# Mutating a nanobody against a RelE/StbE toxin

The target, a RelE/StbE family mRNA interferase toxin from Levilactobacillus: MTYGRIWIMRIKSSPLFSRQYKRLEKKHFPVKLIQPAVTAIVIQDKLALRRLHDHALHNNWAGFRELHPAGKLDNWIMIYNIIEDDGLVLTLVQTGDHKNVLGI

The starting binder, a nanobody numbered sequentially along its chain: EVQLAESGGGLVEPGGSLRLSCAASGRTSSILFMGWGRQAPGKQRELVATIKTDGSTHYVDSVKGRFTISRDNAKNTVYLQMNSLKPEDTAVYYCNAFWELGPLDSEFSWGQGTQVTVSS

Co-folded model of the target and the binder:
Amino acid sequence: MTYGRIWIMRIKSSPLFSRQYKRLEKKHFPVKLIQPAVTAIVIQDKLALRRLHDHALHNNWAGFRELHPAGKLDNWIMIYNIIEDDGLVLTLVQTGDHKNVLGI
Amino acid sequence: EVQLAESGGGLVEPGGSLRLSCAASGRTSSILFMGWGRQAPGKQRELVATIKTDGSTHYVDSVKGRFTISRDNAKNTVYLQMNSLKPEDTAVYYCNAFWELGPLDSEFSWGQGTQVTVSS
């Protein structure tokens, strides 16, 4: 049993994530859905994260997680990790079409 | 920026109640959610409860059924009603606000904390 959850103290976006976000916005993706997904991570809302299909990545991406901001299994993903660096830090790593992010 | 002022901490007996208040000022229209964390000596800050602007709430399991977060949107103030208090609830309680400067530019503000001590 876990007593209490460690609070995320900082949030960072990578320069790559910021560029990808702007590209999706220009393509008229509903990028405003990213903020509710970030909120779900920050408050550790397990039910919301399940609806976003949040899951761990493997192999070259071990230690990272992905979710689908639109709440369905489409090609649009967001990749993030949470690391310990004087408290927990949420880093938004990449977002976009599964092919463009994961290189398929 | 968003500034926060907490109040309402104190010393109570086990089984007692306290109500914490936190007033937000500054860029309050940019607030996405407000909430409470707590930190006991030698431990990291624990999530306790959050409330979004739409009124939806989230609680850590250890306080469900005992603590209630509520919000007065007109005053930009959140409250934490803490009932059935236990010695393990002893901590400094911190108010927070998660707010945005722009797209993907979101930050936490934290208050200075208010001590809650549950002891006989």

The site combines a target strand (Ile8 to Ser13), the loop preceding it (including Trp7), and helical surfaces bearing Phe17, Tyr21 and Gln35 to Ile43, with Asp45 just beyond. All structures and binding effects here are computed, and none is measured. Each step mutates the template, meaning the best binder so far.

## Step 1: Phe33Trp, Pro103Ala, Leu104Pro

Q: Do these mutations strengthen, weaken or preserve binding?

A: They weaken it, by this estimate. In the template, CDR1's Phe33 lies against target Trp7, Thr39, Val42 and Ile43, while CDR3's Pro103 and Leu104 cover target Tyr21. The variant cannot be placed reliably, so its contacts are unknown.

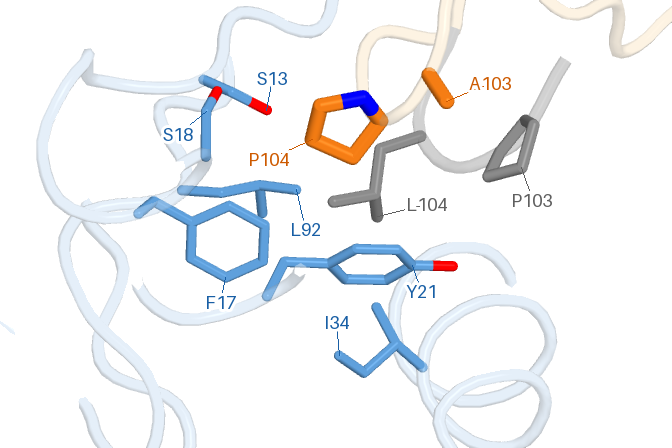
Leu104Pro and Pro103Ala near target Phe17 and Tyr21, with old side chains gray, new ones orange and target residues blue. Throughout, dashed lines are the polar contacts of just the one model drawn; some don't hold up in repeat predictions, and the text doesn't count them.

## Step 2: Phe33Trp, Asn96Thr, Phe98Ile

Q: Is this a neutral change for binding?

A: No, it is predicted to be very detrimental. In CDR3, Asn96 originally meets target Trp7 and Phe98 meets target Ile11. Again no dependable pose emerges. Both variants so far contain the bulky Trp33, but neither isolates it.

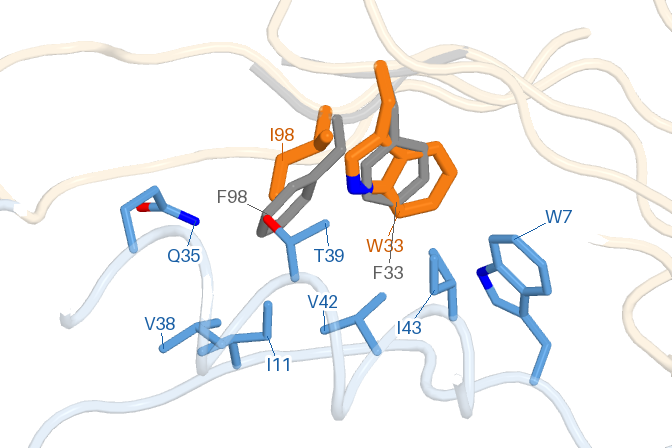
Phe33Trp and Phe98Ile, laid onto the template's pose, near target Trp7, Ile11 and Val42.

## Step 3: Leu32Ile, His58Arg, Phe108Ala

Q: Does binding get better or worse with this variant?

A: Worse, most likely. Arg58 in CDR2 gains a salt bridge to target Asp45, but Ile32 in CDR1 only grazes target Gln35. In CDR3, Ala108 bonds to the backbone of target Met9 while giving up the ring's contacts with target Trp7, Ile8 and Val42. The lost packing may outweigh the new bonds.

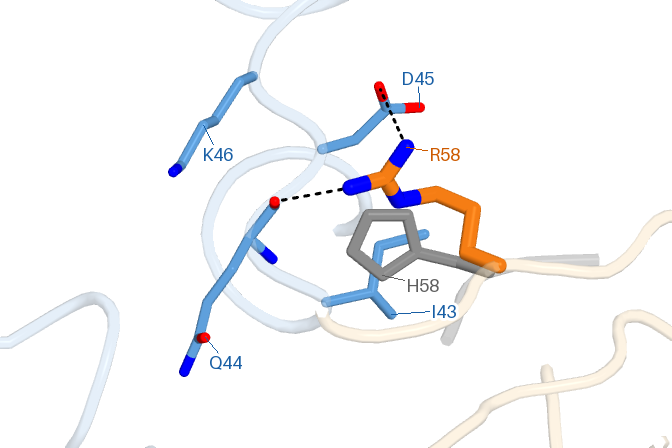
His58Arg beside target Ile43, Gln44 and Asp45.

## Step 4: His58Lys, Pro103Glu, Ser106Tyr

Q: Does this trio leave binding intact?

A: Yes, and the prediction improves greatly, making this the new template. In CDR3, Tyr106 replaces serine's hydrogen bond to target Gln35 with broad contact across target Ile11, Gln35 and Val38. Glu103 hydrogen-bonds to target Tyr21, despite the like charge of target Glu25 nearby. Lys58 loses histidine's backbone hydrogen bonds but stays against target Ile43 to Asp45. Tyrosine's extra buried surface plausibly helps, though the three share the credit.

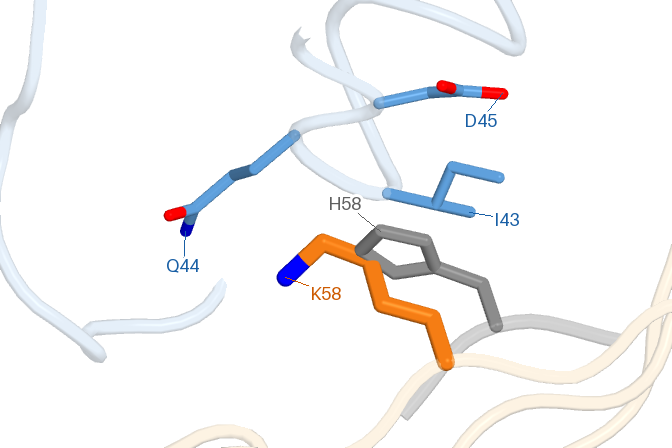
His58Lys beside target Ile43, Gln44 and Asp45.

## Step 5: Asn96Leu, Glu103Val, Tyr106Leu

Q: What is the best estimate of their effect on binding?

A: Binding weakens, by this estimate. Leu96 drops asparagine's contact with target Trp7, Val103 cannot hydrogen-bond to target Tyr21, and Leu106 keeps target Ile11 and Val38 but loses Gln35. Purely nonpolar side chains may suit these partly polar surroundings less well.

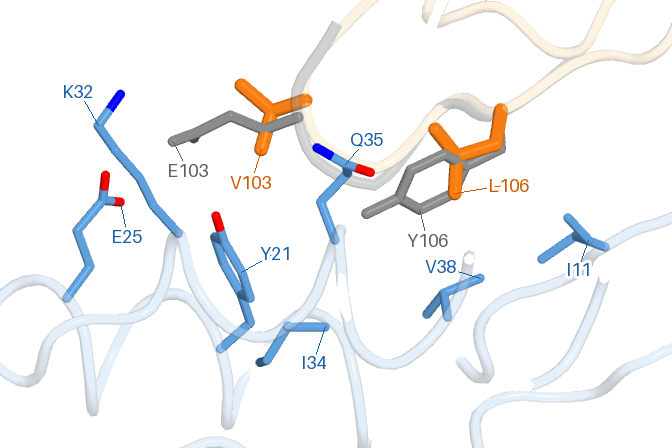
Tyr106Leu and Glu103Val among target Ile11, Tyr21, Gln35 and Val38.

## Step 6: Glu100Arg, Glu107Ile

Q: Is this CDR3 pair neutral for binding?

A: No, it is predicted to be beneficial, and it becomes the template. Arg100 only brushes target Gln35, to which glutamate was hydrogen-bonded. Ile107, however, rests on target Ile8 and Arg10, where glutamate had no lasting contact. The pose shifts, and binder Tyr106 and Phe108 form backbone hydrogen bonds with target Ile11 and Met9. Isoleucine favors extended backbones, which may encourage this strand-like pairing.

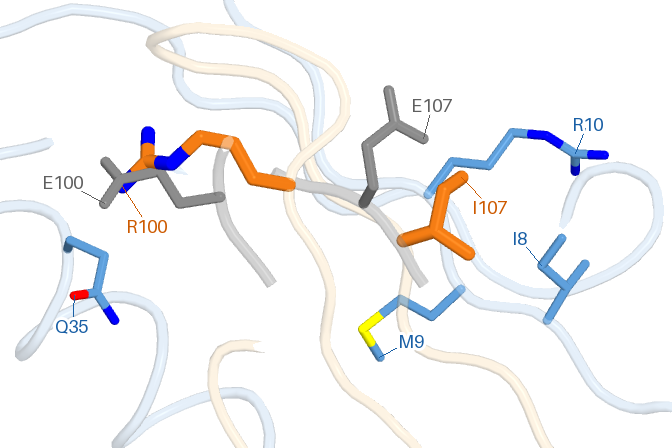
Glu107Ile and Glu100Arg near target Ile8, Arg10 and Gln35.

## Step 7: Phe98Trp, Glu103Phe, Ser109Leu

Q: Does binding improve or decline here?

A: Most likely it declines sharply, and the template stays. Trp98 leaves target Ile11 and spreads over target Val38, Thr39 and Val42, while binder Phe33 loses target Thr39 and Ile43. Phe103 touches target Ser18 and Tyr21 without glutamate's hydrogen bond, and Leu109 in CDR3 settles on target Ile8. The larger ring at 98 may crowd its neighbor off the helix.

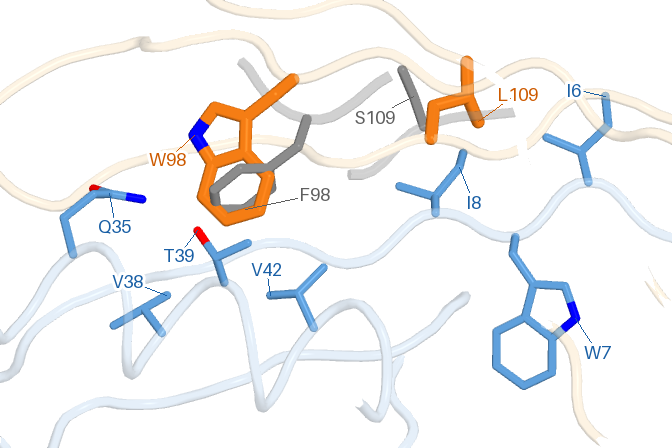
Phe98Trp and Ser109Leu near target Ile8, Val38, Thr39 and Val42.

## Step 8: Leu32Arg, Ser109Thr

Q: Does binding survive these mutations?

A: It is predicted to be badly impaired. The template's Leu32 leans on target Gln35, and Ser109 skims target Trp7 and Ile8. One mutation adds charge and the other branching, but without a trustworthy pose the loss remains unexplained.

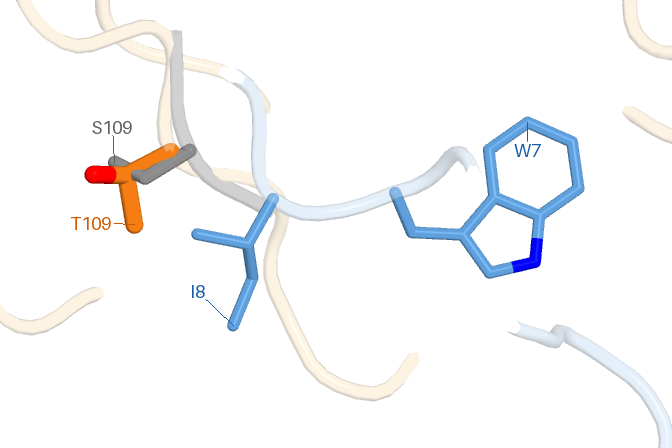
Ser109Thr beside target Trp7 and Ile8.

## Step 9: Thr50Tyr, Leu104Arg, Phe108Tyr

Q: Is binding strengthened, weakened or preserved?

A: Greatly weakened, by this estimate. Beforehand, Thr50 in CDR2 grazes target Ile43, Leu104 nestles among target Ser13, Phe17 and Tyr21, and Phe108 meets target Val42. The variant's placement is uncertain. A charge and two hydroxyl-bearing rings may fit poorly on these largely nonpolar patches.

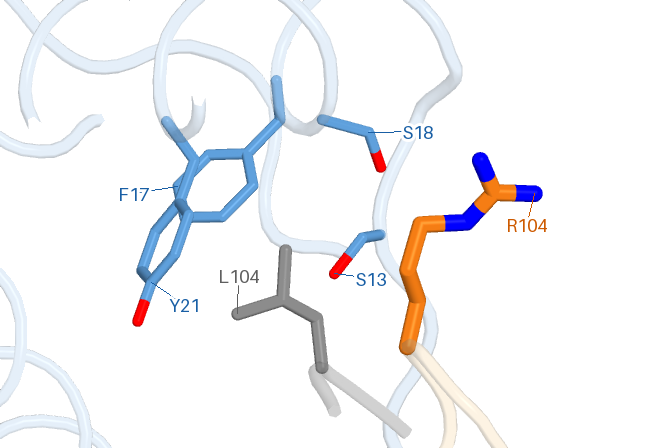
Leu104Arg among target Ser13, Phe17 and Tyr21.

## Step 10: Leu101Val

Q: Is Leu101Val neutral as far as binding goes?

A: No, the prediction is beneficial, and valine joins the template. Neither side chain at this CDR3 position keeps contact with the target. Elsewhere, framework Arg45 gains hydrogen bonds to the backbone of target Gly4 and Ile6, framework Tyr94 reaches target Trp7, and binder Ile107 loses target Arg10. The effect is presumably indirect, perhaps through loop shape.

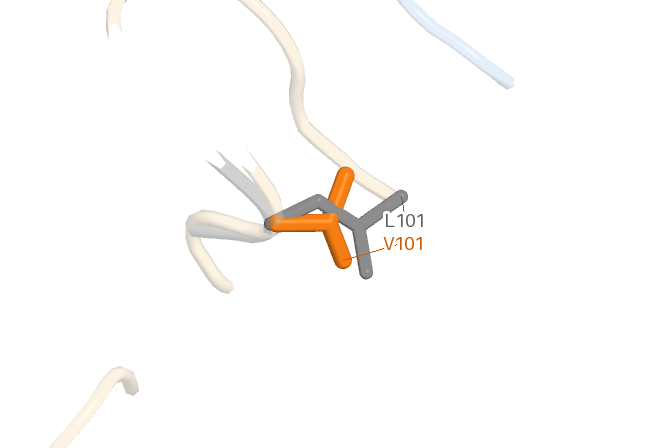
Leu101Val, with no target residue close enough to be drawn.

## Step 11: Phe33Tyr

Q: Does binding get worse or better with Phe33Tyr?

A: Much worse, most likely. Phenylalanine covers target Thr39, Val42 and Ile43, whereas tyrosine keeps only Thr39. Binder Arg45 also loses its bonds to the target's N-terminal stretch. The added hydroxyl is the only change, suggesting that this nonpolar spot resists extra length or polarity.

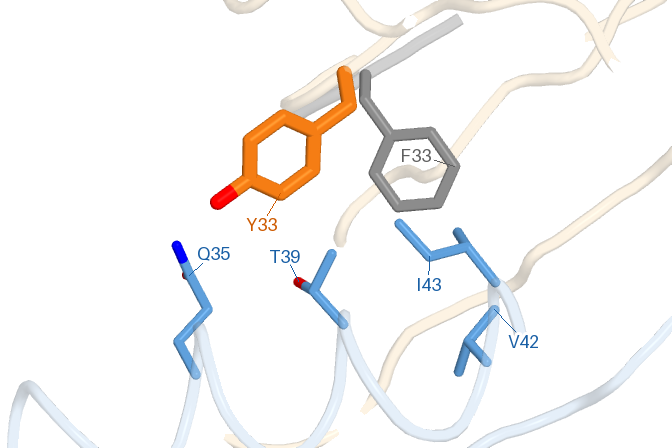
Phe33Tyr beside target Thr39, Val42 and Ile43.

## Step 12: Asp54Ser, Gly102Ala

Q: Does this pair leave binding intact?

A: Yes, it is predicted to be essentially untouched, and the template stays. Neither position 54 in CDR2 nor 102 in CDR3 holds the target, before or after. Binder Ser109 loses a hydrogen bond to the backbone of target Trp7, at no apparent cost.

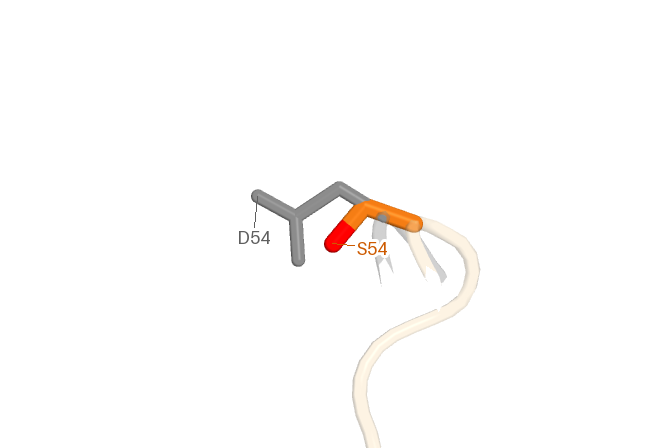
Asp54Ser, with no target residue close enough to be drawn.

## Step 13: Phe33Leu, Lys52Phe, Gly102Ala

Q: Do these three strengthen, weaken or preserve binding?

A: They strengthen it, by this estimate, and all enter the template. The smaller Leu33 retains only target Ile43, which Phe52 in CDR2 now also covers, where lysine merely skimmed target Thr39. Binder Phe98 picks up Thr39, and binder Glu103 regains its hydrogen bond to target Tyr21. Ala102 still makes no contact, so the hydrophobic cluster around target Ile43 is the likelier explanation.

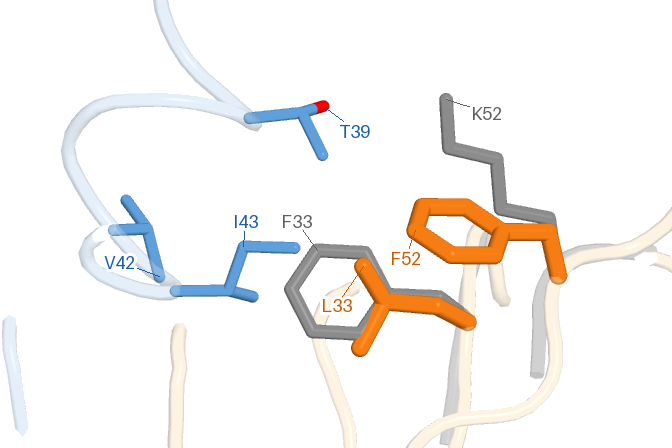
Phe33Leu and Lys52Phe around target Thr39, Val42 and Ile43.

## Step 14: Asp105Glu

Q: Is Asp105Glu a neutral change?

A: Yes, it is predicted to be about neutral, and aspartate stays. Asp105 in CDR3 hydrogen-bonds to target Ser13, including its backbone, while the longer glutamate only brushes target Ile11. Those bonds apparently add little, perhaps because water can replace them.

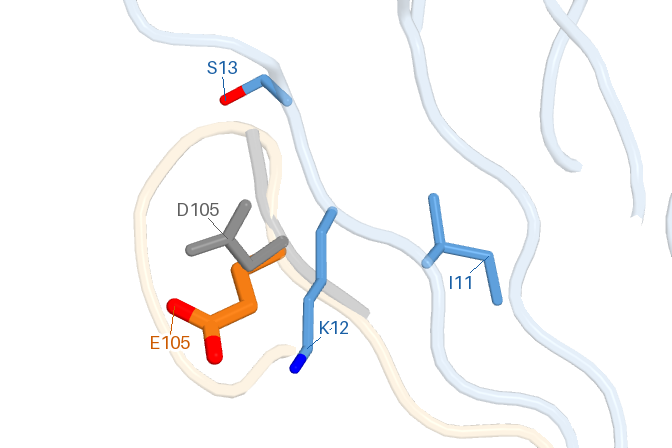
Asp105Glu beside target Ile11, Lys12 and Ser13.

## Step 15: Phe98Val, Leu104Ile, Asp105Tyr

Q: Does binding get better or worse with this set?

A: Far worse, most likely, and no reliable pose is found. Valine removes the ring lying on target Thr39 and Val42, isoleucine reshapes the side chain beside target Phe17 and Tyr21, and tyrosine adds bulk near target Ser13. Since step 14 sheds aspartate's bonds harmlessly, their loss alone is an unlikely cause.

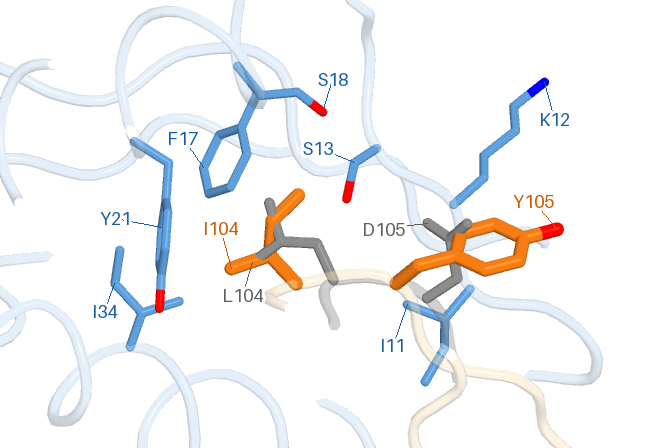
Leu104Ile and Asp105Tyr near target Ser13, Phe17 and Tyr21.

## Step 16: Leu33Phe, Lys58Leu, Phe98Leu

Q: Is binding left intact?

A: No, the prediction is that it is impaired. Phe33 reaches target Thr39 as well as Ile43, but Leu98 lets go of Thr39 and keeps only target Val42. Leu58 cannot form the salt bridge that lysine now makes with target Asp45, and binder Glu103 loses target Tyr21. Together these losses may outweigh the contact gained.

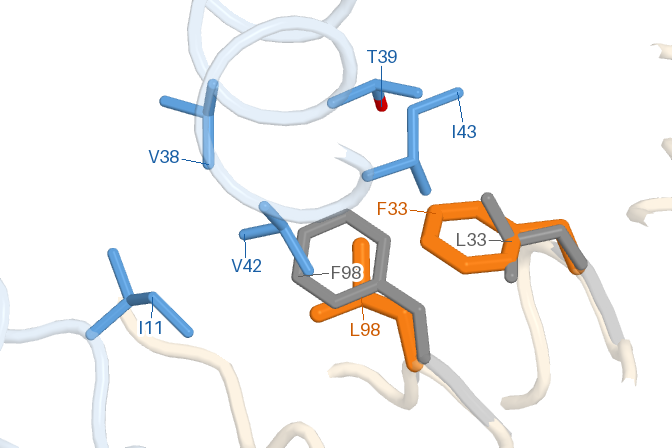
Phe98Leu and Leu33Phe near target Thr39, Val42 and Ile43.

## Step 17: Glu103Met, Leu104Met, Tyr106Thr

Q: What is the best estimate for binding with these mutations?

A: It weakens greatly, by this estimate. Methionine replaces both residues facing target Tyr21, and threonine is much smaller than the tyrosine spanning target Ile11, Gln35 and Val38. The variant has no dependable pose, possibly because several CDR3 anchors change at once.

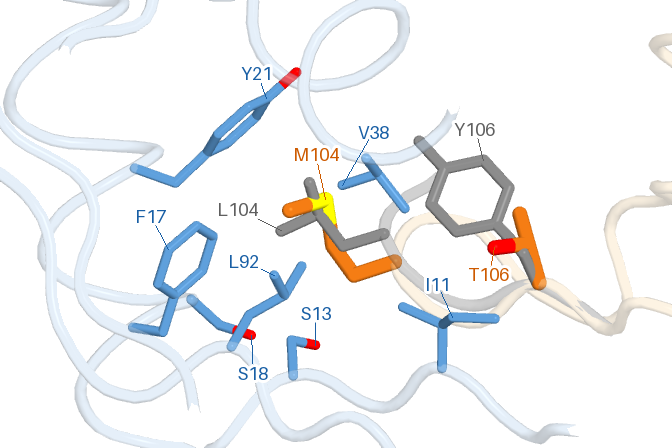
Leu104Met and Tyr106Thr, laid onto the template's pose, near target Ile11, Phe17, Tyr21 and Val38.

## The resulting design

The best design overall comes from step 13: EVQLAESGGGLVEPGGSLRLSCAASGRTSSILLMGWGRQAPGKQRELVATIFTDGSTKYVDSVKGRFTISRDNAKNTVYLQMNSLKPEDTAVYYCNAFWRVAELDYIFSWGQGTQVTVSS

It carries Phe33Leu, Lys52Phe, His58Lys, Glu100Arg, Leu101Val, Gly102Ala, Pro103Glu, Ser106Tyr and Glu107Ile. It is predicted to bind far better than the starting nanobody, with a confidently modelled interface.

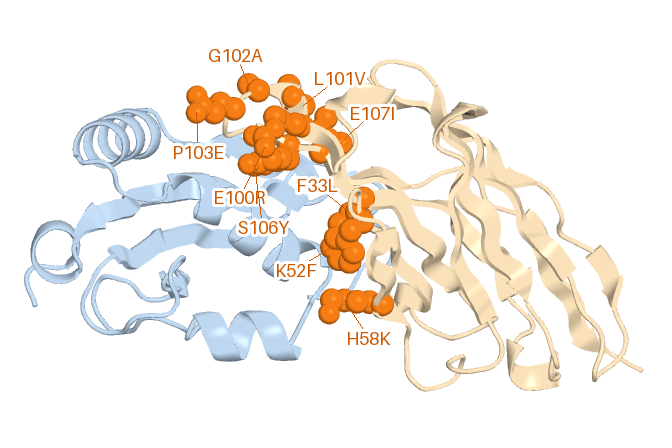
The final complex, with the target pale blue, the binder pale orange and side chains that differ from the start as orange spheres.

## What this target wants from a binder

The predictions favor a binder that runs along the target's strand, with Tyr106, Phe108 and Trp110 pairing backbone to backbone with target Ile11, Met9 and Trp7. Isoleucine at 107 accompanies that arrangement, and valine at 101 seems to help indirectly.

Against the helices, they favor well-fitted hydrophobic side chains: Leu33 and Phe52 on target Ile43, Phe98 on target Thr39 and Val42, Leu104 by target Phe17 and Tyr21, and the Tyr106 ring across target Ile11, Gln35 and Val38. At the edges, they favor Glu103 hydrogen-bonding to target Tyr21 and Lys58 facing target Asp45. Binder positions 54, 102 and 105 appear to tolerate modest changes.

The clearest thing to avoid is tyrosine at 33. Tryptophan there, and replacements for Leu32, Phe98, Leu104, Tyr106 or Phe108, appear only in variants predicted to bind worse, though always alongside other mutations. A new salt bridge or added bulk does not by itself ensure a better prediction.